How does a binder grip a surface where acidic side chains lie beside greasy patches and exposed backbone? Covering a carboxylate strips away its water, a cost that a charged or hydrogen-bonding partner has to repay. That is the problem posed by this site on a DUF2442 domain-containing protein from Gammaproteobacteria incertae sedis, and the binder here is a nanobody. All structures and effects on binding are computer predictions, not measurements.

Target: MKLQSFQNTGFRFSLLFADGKNIMTDLQPLIGAHISEEDLASVRIDPDWGCLEFRDGAVDIEPATLYRYAANHRANHYDSQAA

Starting nanobody: QVQLVESGGGSVQAGGSLRLSCAASGNTLSIYNMGWFRQAPGKEREGVAALRTGSGRTYYADSVKGRFTVSLDNAKNTVYLQMNSLKPEDTALYYCAASENDGVFDWEDEDDWDYWGQGTQVTVSA

Predicted complex (target, then binder):
Amino acid sequence: MKLQSFQNTGFRFSLLFADGKNIMTDLQPLIGAHISEEDLASVRIDPDWGCLEFRDGAVDIEPATLYRYAANHRANHYDSQAA
Amino acid sequence: QVQLVESGGGSVQAGGSLRLSCAASGNTLSIYNMGWFRQAPGKEREGVAALRTGSGRTYYADSVKGRFTVSLDNAKNTVYLQMNSLKPEDTALYYCAASENDGVFDWEDEDDWDYWGQGTQVTVSA
Repeated sequence: MKLQSFQNTGFRFSLLFADGKNIMTDLQPLIGAHISEEDLASVRIDPDWGCLEFRDGAVDIEPATLYRYAANHRANHYDSQAA
Repeated sequence: QVQLVESGGGSVQAGGSLRLSCAASGNTLSIYNMGWFRQAPGKEREGVAALRTGSGRTYYADSVKGRFTVSLDNAKNTVYLQMNSLKPEDTALYYCAASENDGVFDWEDEDDWDYWGQGTQVTVSA
């Protein structure tokens, strides 16, 4: 399941997958050991593989792994500070 | 569990080419990444090139981009490193590595790799 688009505030992401699902999740537990908040400025989707990548492609997440993580770690809107 | 067998190292003059091979055996269905590191005398081991076995996505160190090509024969569970336009600075012990990490992958981080070969020497003379 490829990632189609995303929006983020820091480590909190809204992810739109190719199946039409939009999932909100906190990626810090998944990527925080590899990625600083500054590294998030370069976050992008690789157009060929549909993976979410950071640090100019040195760190990435397979789309299927991202989908499974997001589905199991949905961020509730109650965790947001009126963002 | 997984054994990695390297071949193809040797000596070559600058500007030459070598092709390294690394065959994986054992429980290879759990291998999601394969790649190459190298260590020159007196230096820390560094990532050279890698790929994801599923998607085929490749990664390269800046110092080898355009000269080295990593590729995979999935049927043989064998990763290759084609090294062209070799320089004396490429002289190192080259290690094959494999990873069971199907999630977030930092290809340059040695701790993300689970299995290592014995290393094969590449020597490039001026």

Residues are numbered sequentially along each chain, not by an antibody scheme. At the start, the binder's CDR2 loop sets R52, R57 and Y59 against the target's acidic E53, D60 and E62, while CDR3 runs along the target strand from A58 to I61. Each candidate is made from the working design, the best so far, and compared with it.

Q: What does F to L at position 105 do?

A: It is expected to enhance affinity, and becomes the working design. This CDR3 residue bonds backbone to backbone with target D60 both before and after. Binder G103 gains a similar hydrogen bond with target E62, so the smaller side chain may let the loop settle along the strand.

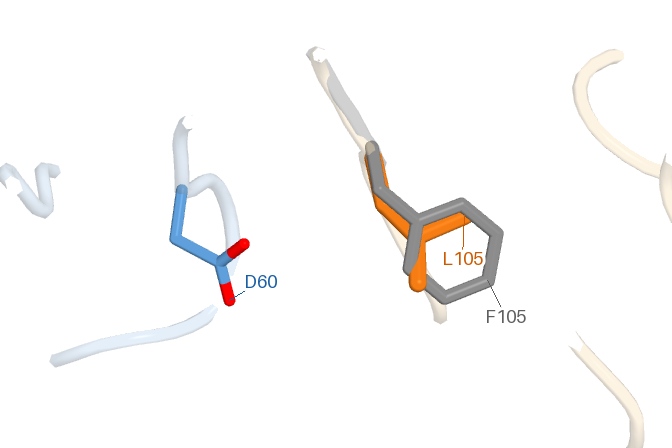
F to L at position 105 beside target D60, with the old side chain gray, the new one orange and target residues blue. These views use one predicted model apiece and draw its polar contacts as dashes; only those that persist from model to model count as bonds in the text.

Q: How does Y to A at position 59 fare?

A: Reduced affinity is expected, so tyrosine stays. In CDR2, the tyrosine lies against target D60 and hydrogen-bonds to it. Alanine has neither the reach nor the hydroxyl, and keeps no lasting contact.

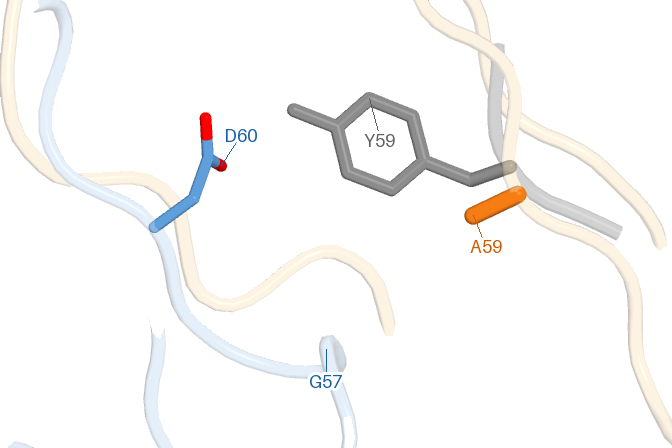
Y to A at position 59, with target G57 and D60.

Q: What follows from D to P at position 102?

A: This CDR3 edit is expected to reduce affinity and is dropped. The backbone hydrogen bond to target T65 survives. Elsewhere, binder S55 gains contact with target W49, while binder R57 loses its close fit against target D60, though not the salt bridge. Proline may constrain the loop awkwardly, but the contacts give no clear cause.

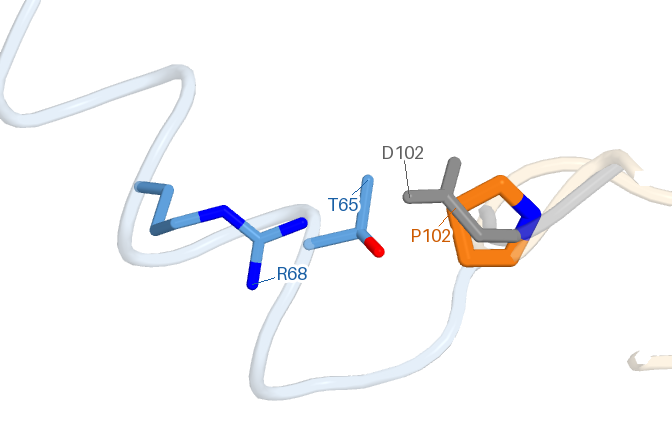
D to P at position 102, with target T65 and R68.

Q: What about R to S at position 52?

A: The candidate is expected to reduce affinity sharply and is set aside. This CDR2 arginine forms salt bridges with target D60 and E62, rests against E62 and hydrogen-bonds to the D60 backbone. With short, neutral serine, no reliable complex is predicted, which suggests that the arginine anchors the interface.

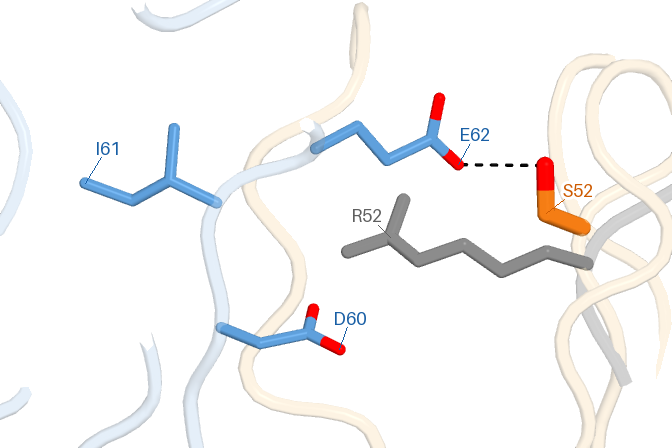
R to S at position 52, with target D60, I61 and E62.

Q: What does S to R at position 55 do?

A: It is expected to enhance affinity greatly and joins the working design. The CDR2 serine only grazes target W49 and E62. Arginine forms a salt bridge with E62, hydrogen-bonds to the W49 backbone and lies against W49 and P63. Its long stem and charged tip seem well matched to a spot where rings adjoin an acid.

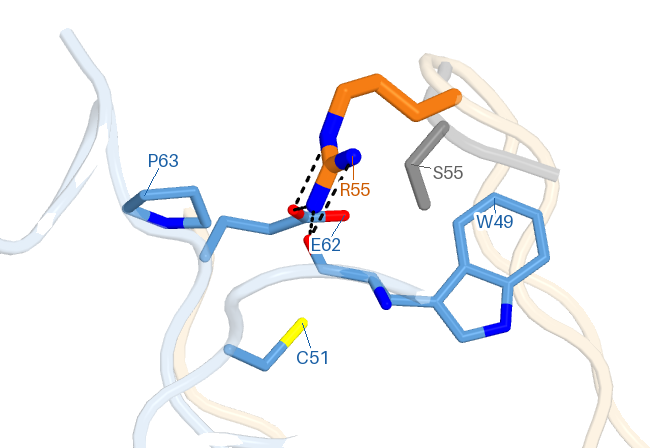
S to R at position 55, with target W49, C51, E62 and P63.

Q: How do L to F at position 29, D to S at position 106 and E to Q at position 108 fare together?

A: Enhanced affinity is expected, and all three are carried forward. Position 29, in CDR1, has no lasting target contact either way. In CDR3, position 106 keeps its contact with target H34 but gives up target V59 and a salt bridge to the target's R55, while position 108 loses a faint touch on target A58. Shedding negative charge near an acidic surface may help, but no single edit can be credited.

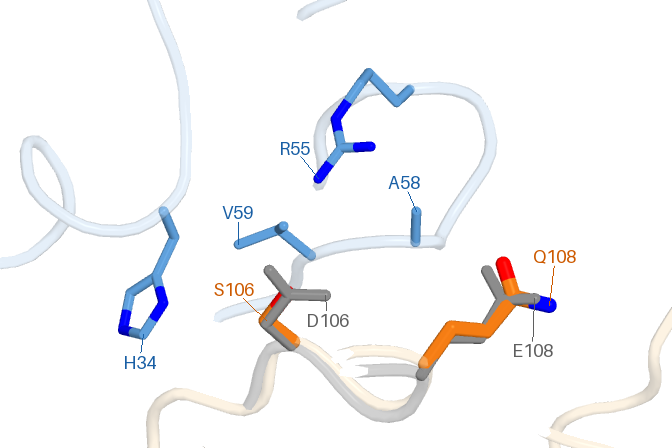
D to S at position 106 and E to Q at position 108, with target H34, R55, A58 and V59.

Q: What happens with W to Y at position 107?

A: Affinity is expected to fall steeply, so tryptophan stays. Both CDR3 residues rest on target A58 and bond to its backbone. The tyrosine also reaches target D60 and hydrogen-bonds to it, while binder Y59 loses D60 and shifts toward target G57 and A58. The new bond appears to displace an established one.

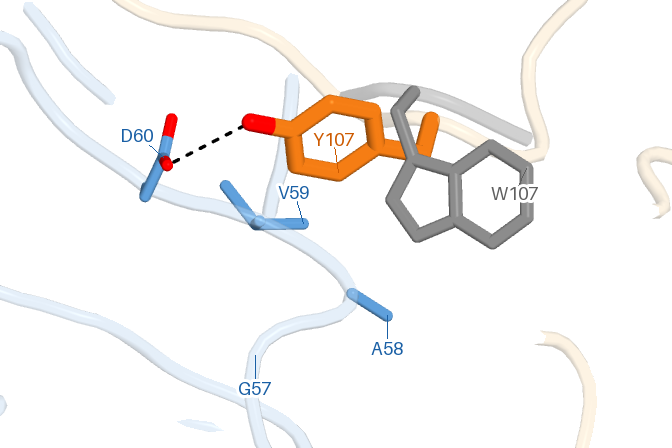
W to Y at position 107, with target G57, A58, V59 and D60.

Q: What comes of combining R to N at position 52, R to Y at position 55 and L to R at position 105?

A: The combination is expected to reduce affinity greatly and is not kept. Binder N52 only skims target E62. Binder Y55 covers target W49, C51, E62 and P63 but offers no salt bridge, and binder R105 simply keeps the backbone bond to target D60. Losing charge pairing in CDR2 is a plausible cause, though this candidate cannot separate the edits.

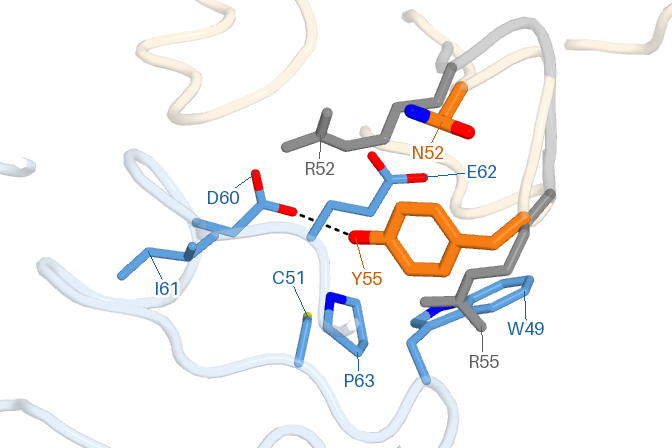
R to Y at position 55 and R to N at position 52, with target W49, D60, E62 and P63.

Q: What is the effect of R to Y at position 52?

A: A large reduction in affinity is expected, and arginine stays. The binder can no longer be placed on the target with confidence. Tyrosine has bulk and can donate a hydrogen bond, but it cannot form the salt bridges to target D60 and E62.

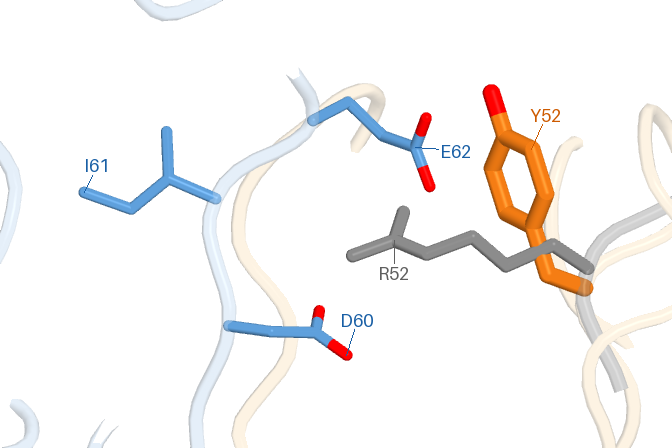
R to Y at position 52, with target D60, I61 and E62.

Q: How does G to F at position 103 turn out?

A: It is expected to reduce affinity strongly and is discarded. The new CDR3 ring meets target L30, T65 and Y69, but the glycine's backbone bond with target E62 disappears, as does binder R55's contact with target P63. Making room for the ring probably pushes the loop out of its close fit.

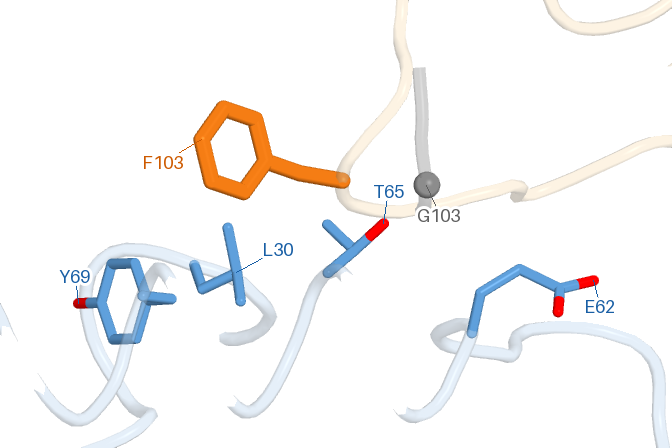
G to F at position 103, with target L30, E62, T65 and Y69.

Q: What does Y to V at position 59 do?

A: Much reduced affinity is expected, so the working design stands. Valine brushes target G57 and replaces neither the ring contact nor the hydrogen bond with target D60. Binder R57 also shifts from target D46 toward C51 and D60. A small hydrocarbon seems a poor partner for this acid.

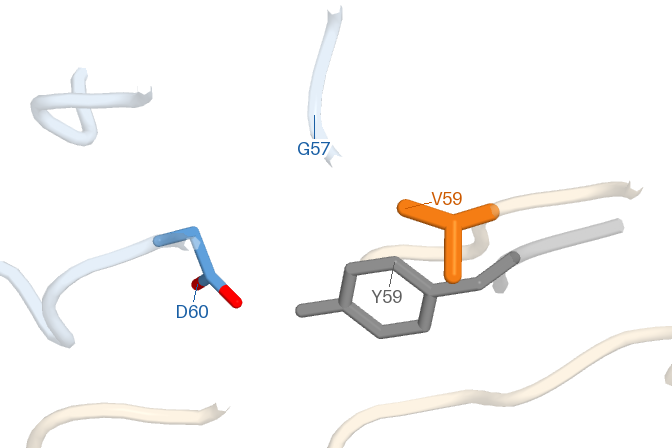
Y to V at position 59, with target G57 and D60.

Q: What about G to R at position 56?

A: This CDR2 edit is expected to reduce affinity and is left behind. Glycine lightly touches target W49, whereas arginine finds no lasting partner. Binder R52 moves toward W49, losing its salt bridge with target E62 and its bond to the target D60 backbone. Extra positive charge apparently does not help when it unsettles a neighbour.

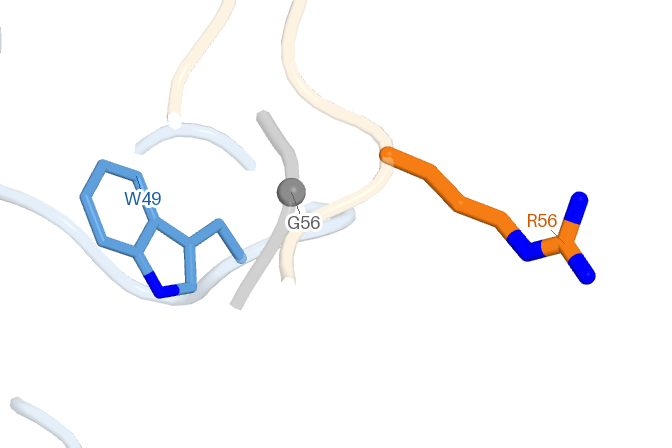
G to R at position 56, with target W49.

Q: What results from R to S at position 55, R to Y at position 57 and Y to F at position 59 together?

A: They are expected to reduce affinity severely, and none is kept. No dependable binding arrangement emerges. The edits remove the groups that pair binder R55 with target E62, binder R57 with target D46, E53 and D60, and binder Y59 with D60. Undoing the earlier gain at position 55 probably contributes, but the other shares are unknown.

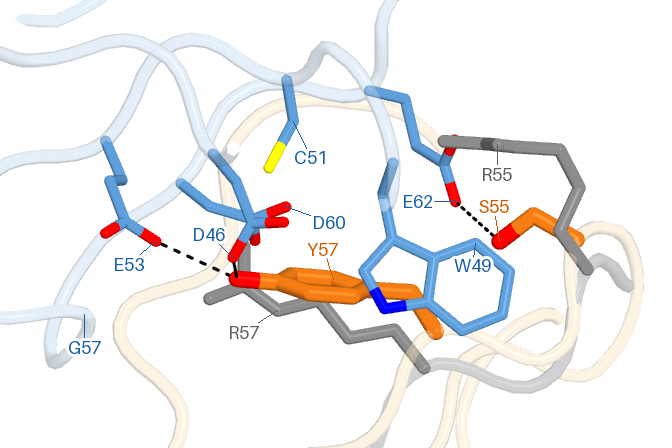
R to Y at position 57 and R to S at position 55, with target D46, W49, E53, D60 and E62.

Q: How does D to S at position 112 fare?

A: Affinity is expected to stay about the same, and the working design is unchanged. Either CDR3 residue only grazes target H34, so the charge at this edge seems to matter little.

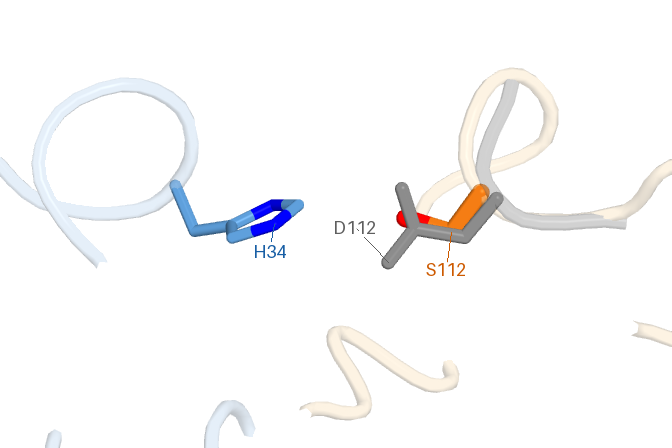
D to S at position 112, with target H34.

Q: What happens with R to D at position 52?

A: The edit is expected to reduce affinity drastically and is rejected. No trustworthy complex is predicted. Aspartate puts a negative charge where arginine bridges target D60 and E62, presumably turning attraction into repulsion.

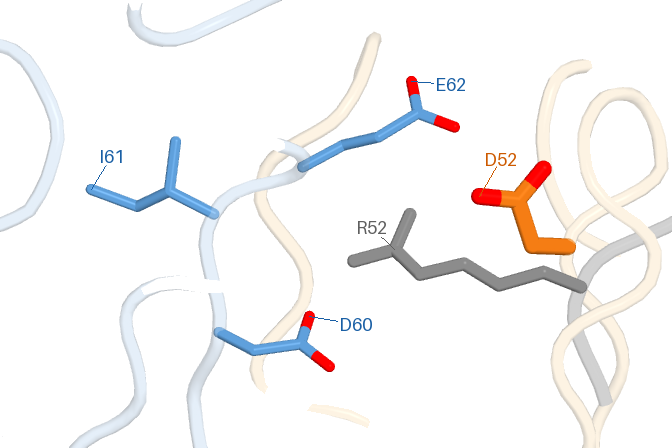
R to D at position 52, with target D60, I61 and E62.

Q: What follows from R to S at position 52, V to I at position 104 and S to R at position 106 together?

A: A steep drop in affinity is expected, so all are discarded. The binder's placement becomes uncertain, obscuring what happens to V104's contacts with target L30 and I61 and S106's with target H34. Serine at position 52 had this effect alone in an earlier design, so little can be inferred about the CDR3 edits.

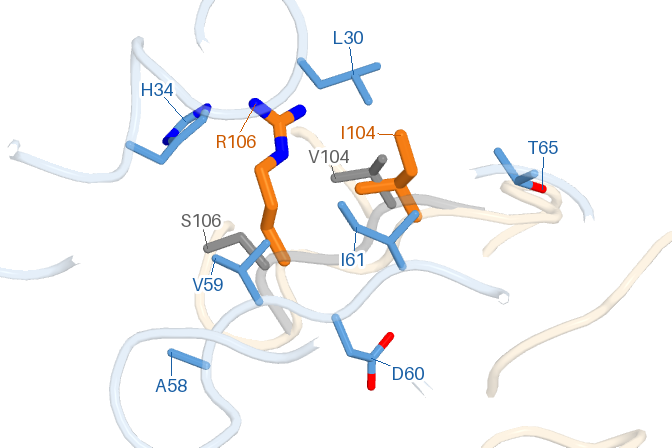
V to I at position 104 and S to R at position 106, with target L30, H34 and I61.

Q: What does R to N at position 52 do on its own?

A: It is expected to reduce affinity greatly, and arginine stays. Asparagine hydrogen-bonds to target E62, but the salt bridges and the bond to the target D60 backbone are gone. Binder V104 gains contact with target I31 and H34, evidently without making up the loss. This edit could by itself explain the earlier combination that included it.

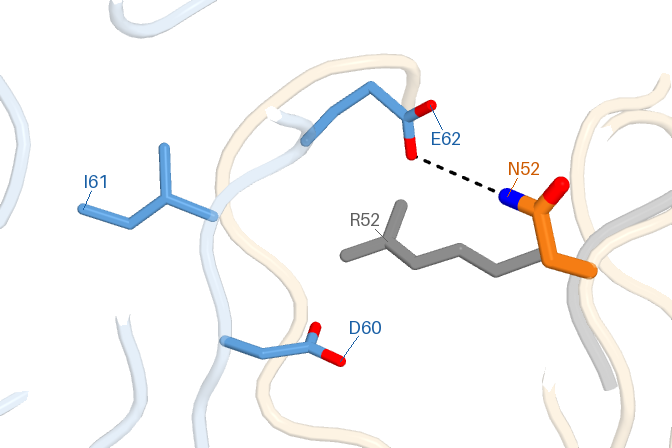
R to N at position 52, with target D60, I61 and E62.

Q: How does L to I at position 105 turn out?

A: Reduced affinity is expected, so leucine stays. The backbone bond with target D60 persists, while binder V104 and S106 rearrange around target I31 and H34. Branching next to the backbone may alter the loop's shape, but the contacts do not explain the decline.

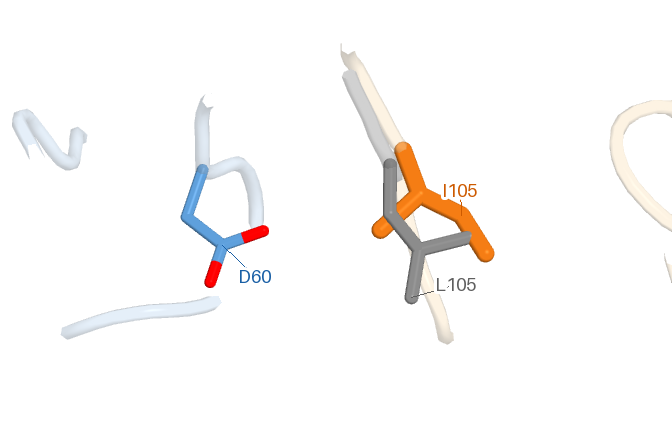
L to I at position 105, with target D60.

Q: What is the effect of Y to I at position 59?

A: This candidate is expected to reduce affinity sharply and is not adopted. Like valine, isoleucine loses target D60 and only skims target G57, and binder R57 again slips from its snug fit against target D46. Hydrophobic bulk seems no substitute for a ring carrying a hydroxyl.

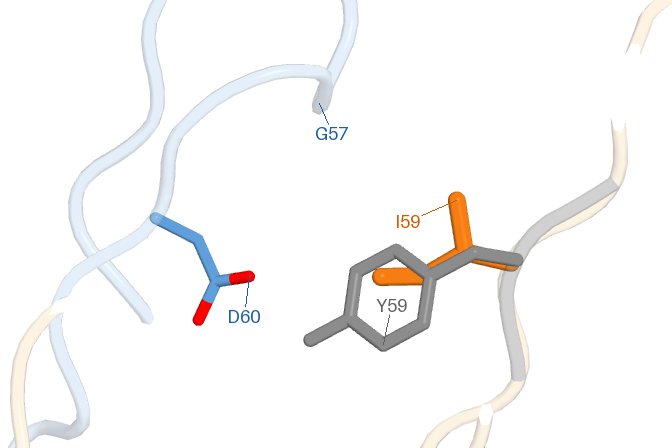
Y to I at position 59, with target G57 and D60.

The best design overall is the working design that carries L to F at position 29, S to R at position 55, F to L at position 105, D to S at position 106 and E to Q at position 108. Its complex is confidently modelled, and its predicted affinity is far higher than that of the start.

Final nanobody: QVQLVESGGGSVQAGGSLRLSCAASGNTFSIYNMGWFRQAPGKEREGVAALRTGRGRTYYADSVKGRFTVSLDNAKNTVYLQMNSLKPEDTALYYCAASENDGVLSWQDEDDWDYWGQGTQVTVSA

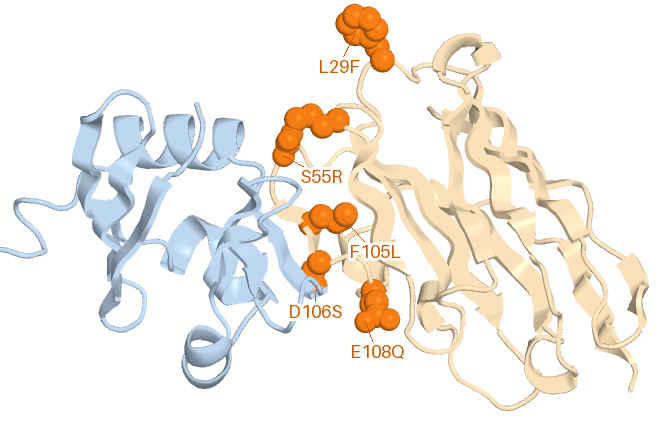
The whole final complex, with the target pale blue, the binder pale orange and side chains that differ from the start as orange spheres.

The predictions favor a CDR2 that meets the target's acids with long, positive side chains. Binder R52 spans target D60 and E62, and every replacement tried fares far worse. Binder R55 pairs with target E62 while covering W49 and P63. Binder R57 engages target D46, E53 and D60, though it is never edited alone. Position 59 favors tyrosine, whose ring and hydroxyl both serve target D60.

In CDR3, the predictions favor close backbone pairing with target E62, D60 and A58, through glycine at binder position 103, leucine at 105 and tryptophan at 107. Binder V104 supplies nonpolar contact with target L30 and I61, and neutral residues at 106 and 108 are acceptable, at least as part of a combined change. They disfavor neutral or acidic residues at binder position 52, aliphatic ones at 59, proline at 102, and additions that win a new contact or charge at the expense of existing bonds to target D60 and E62.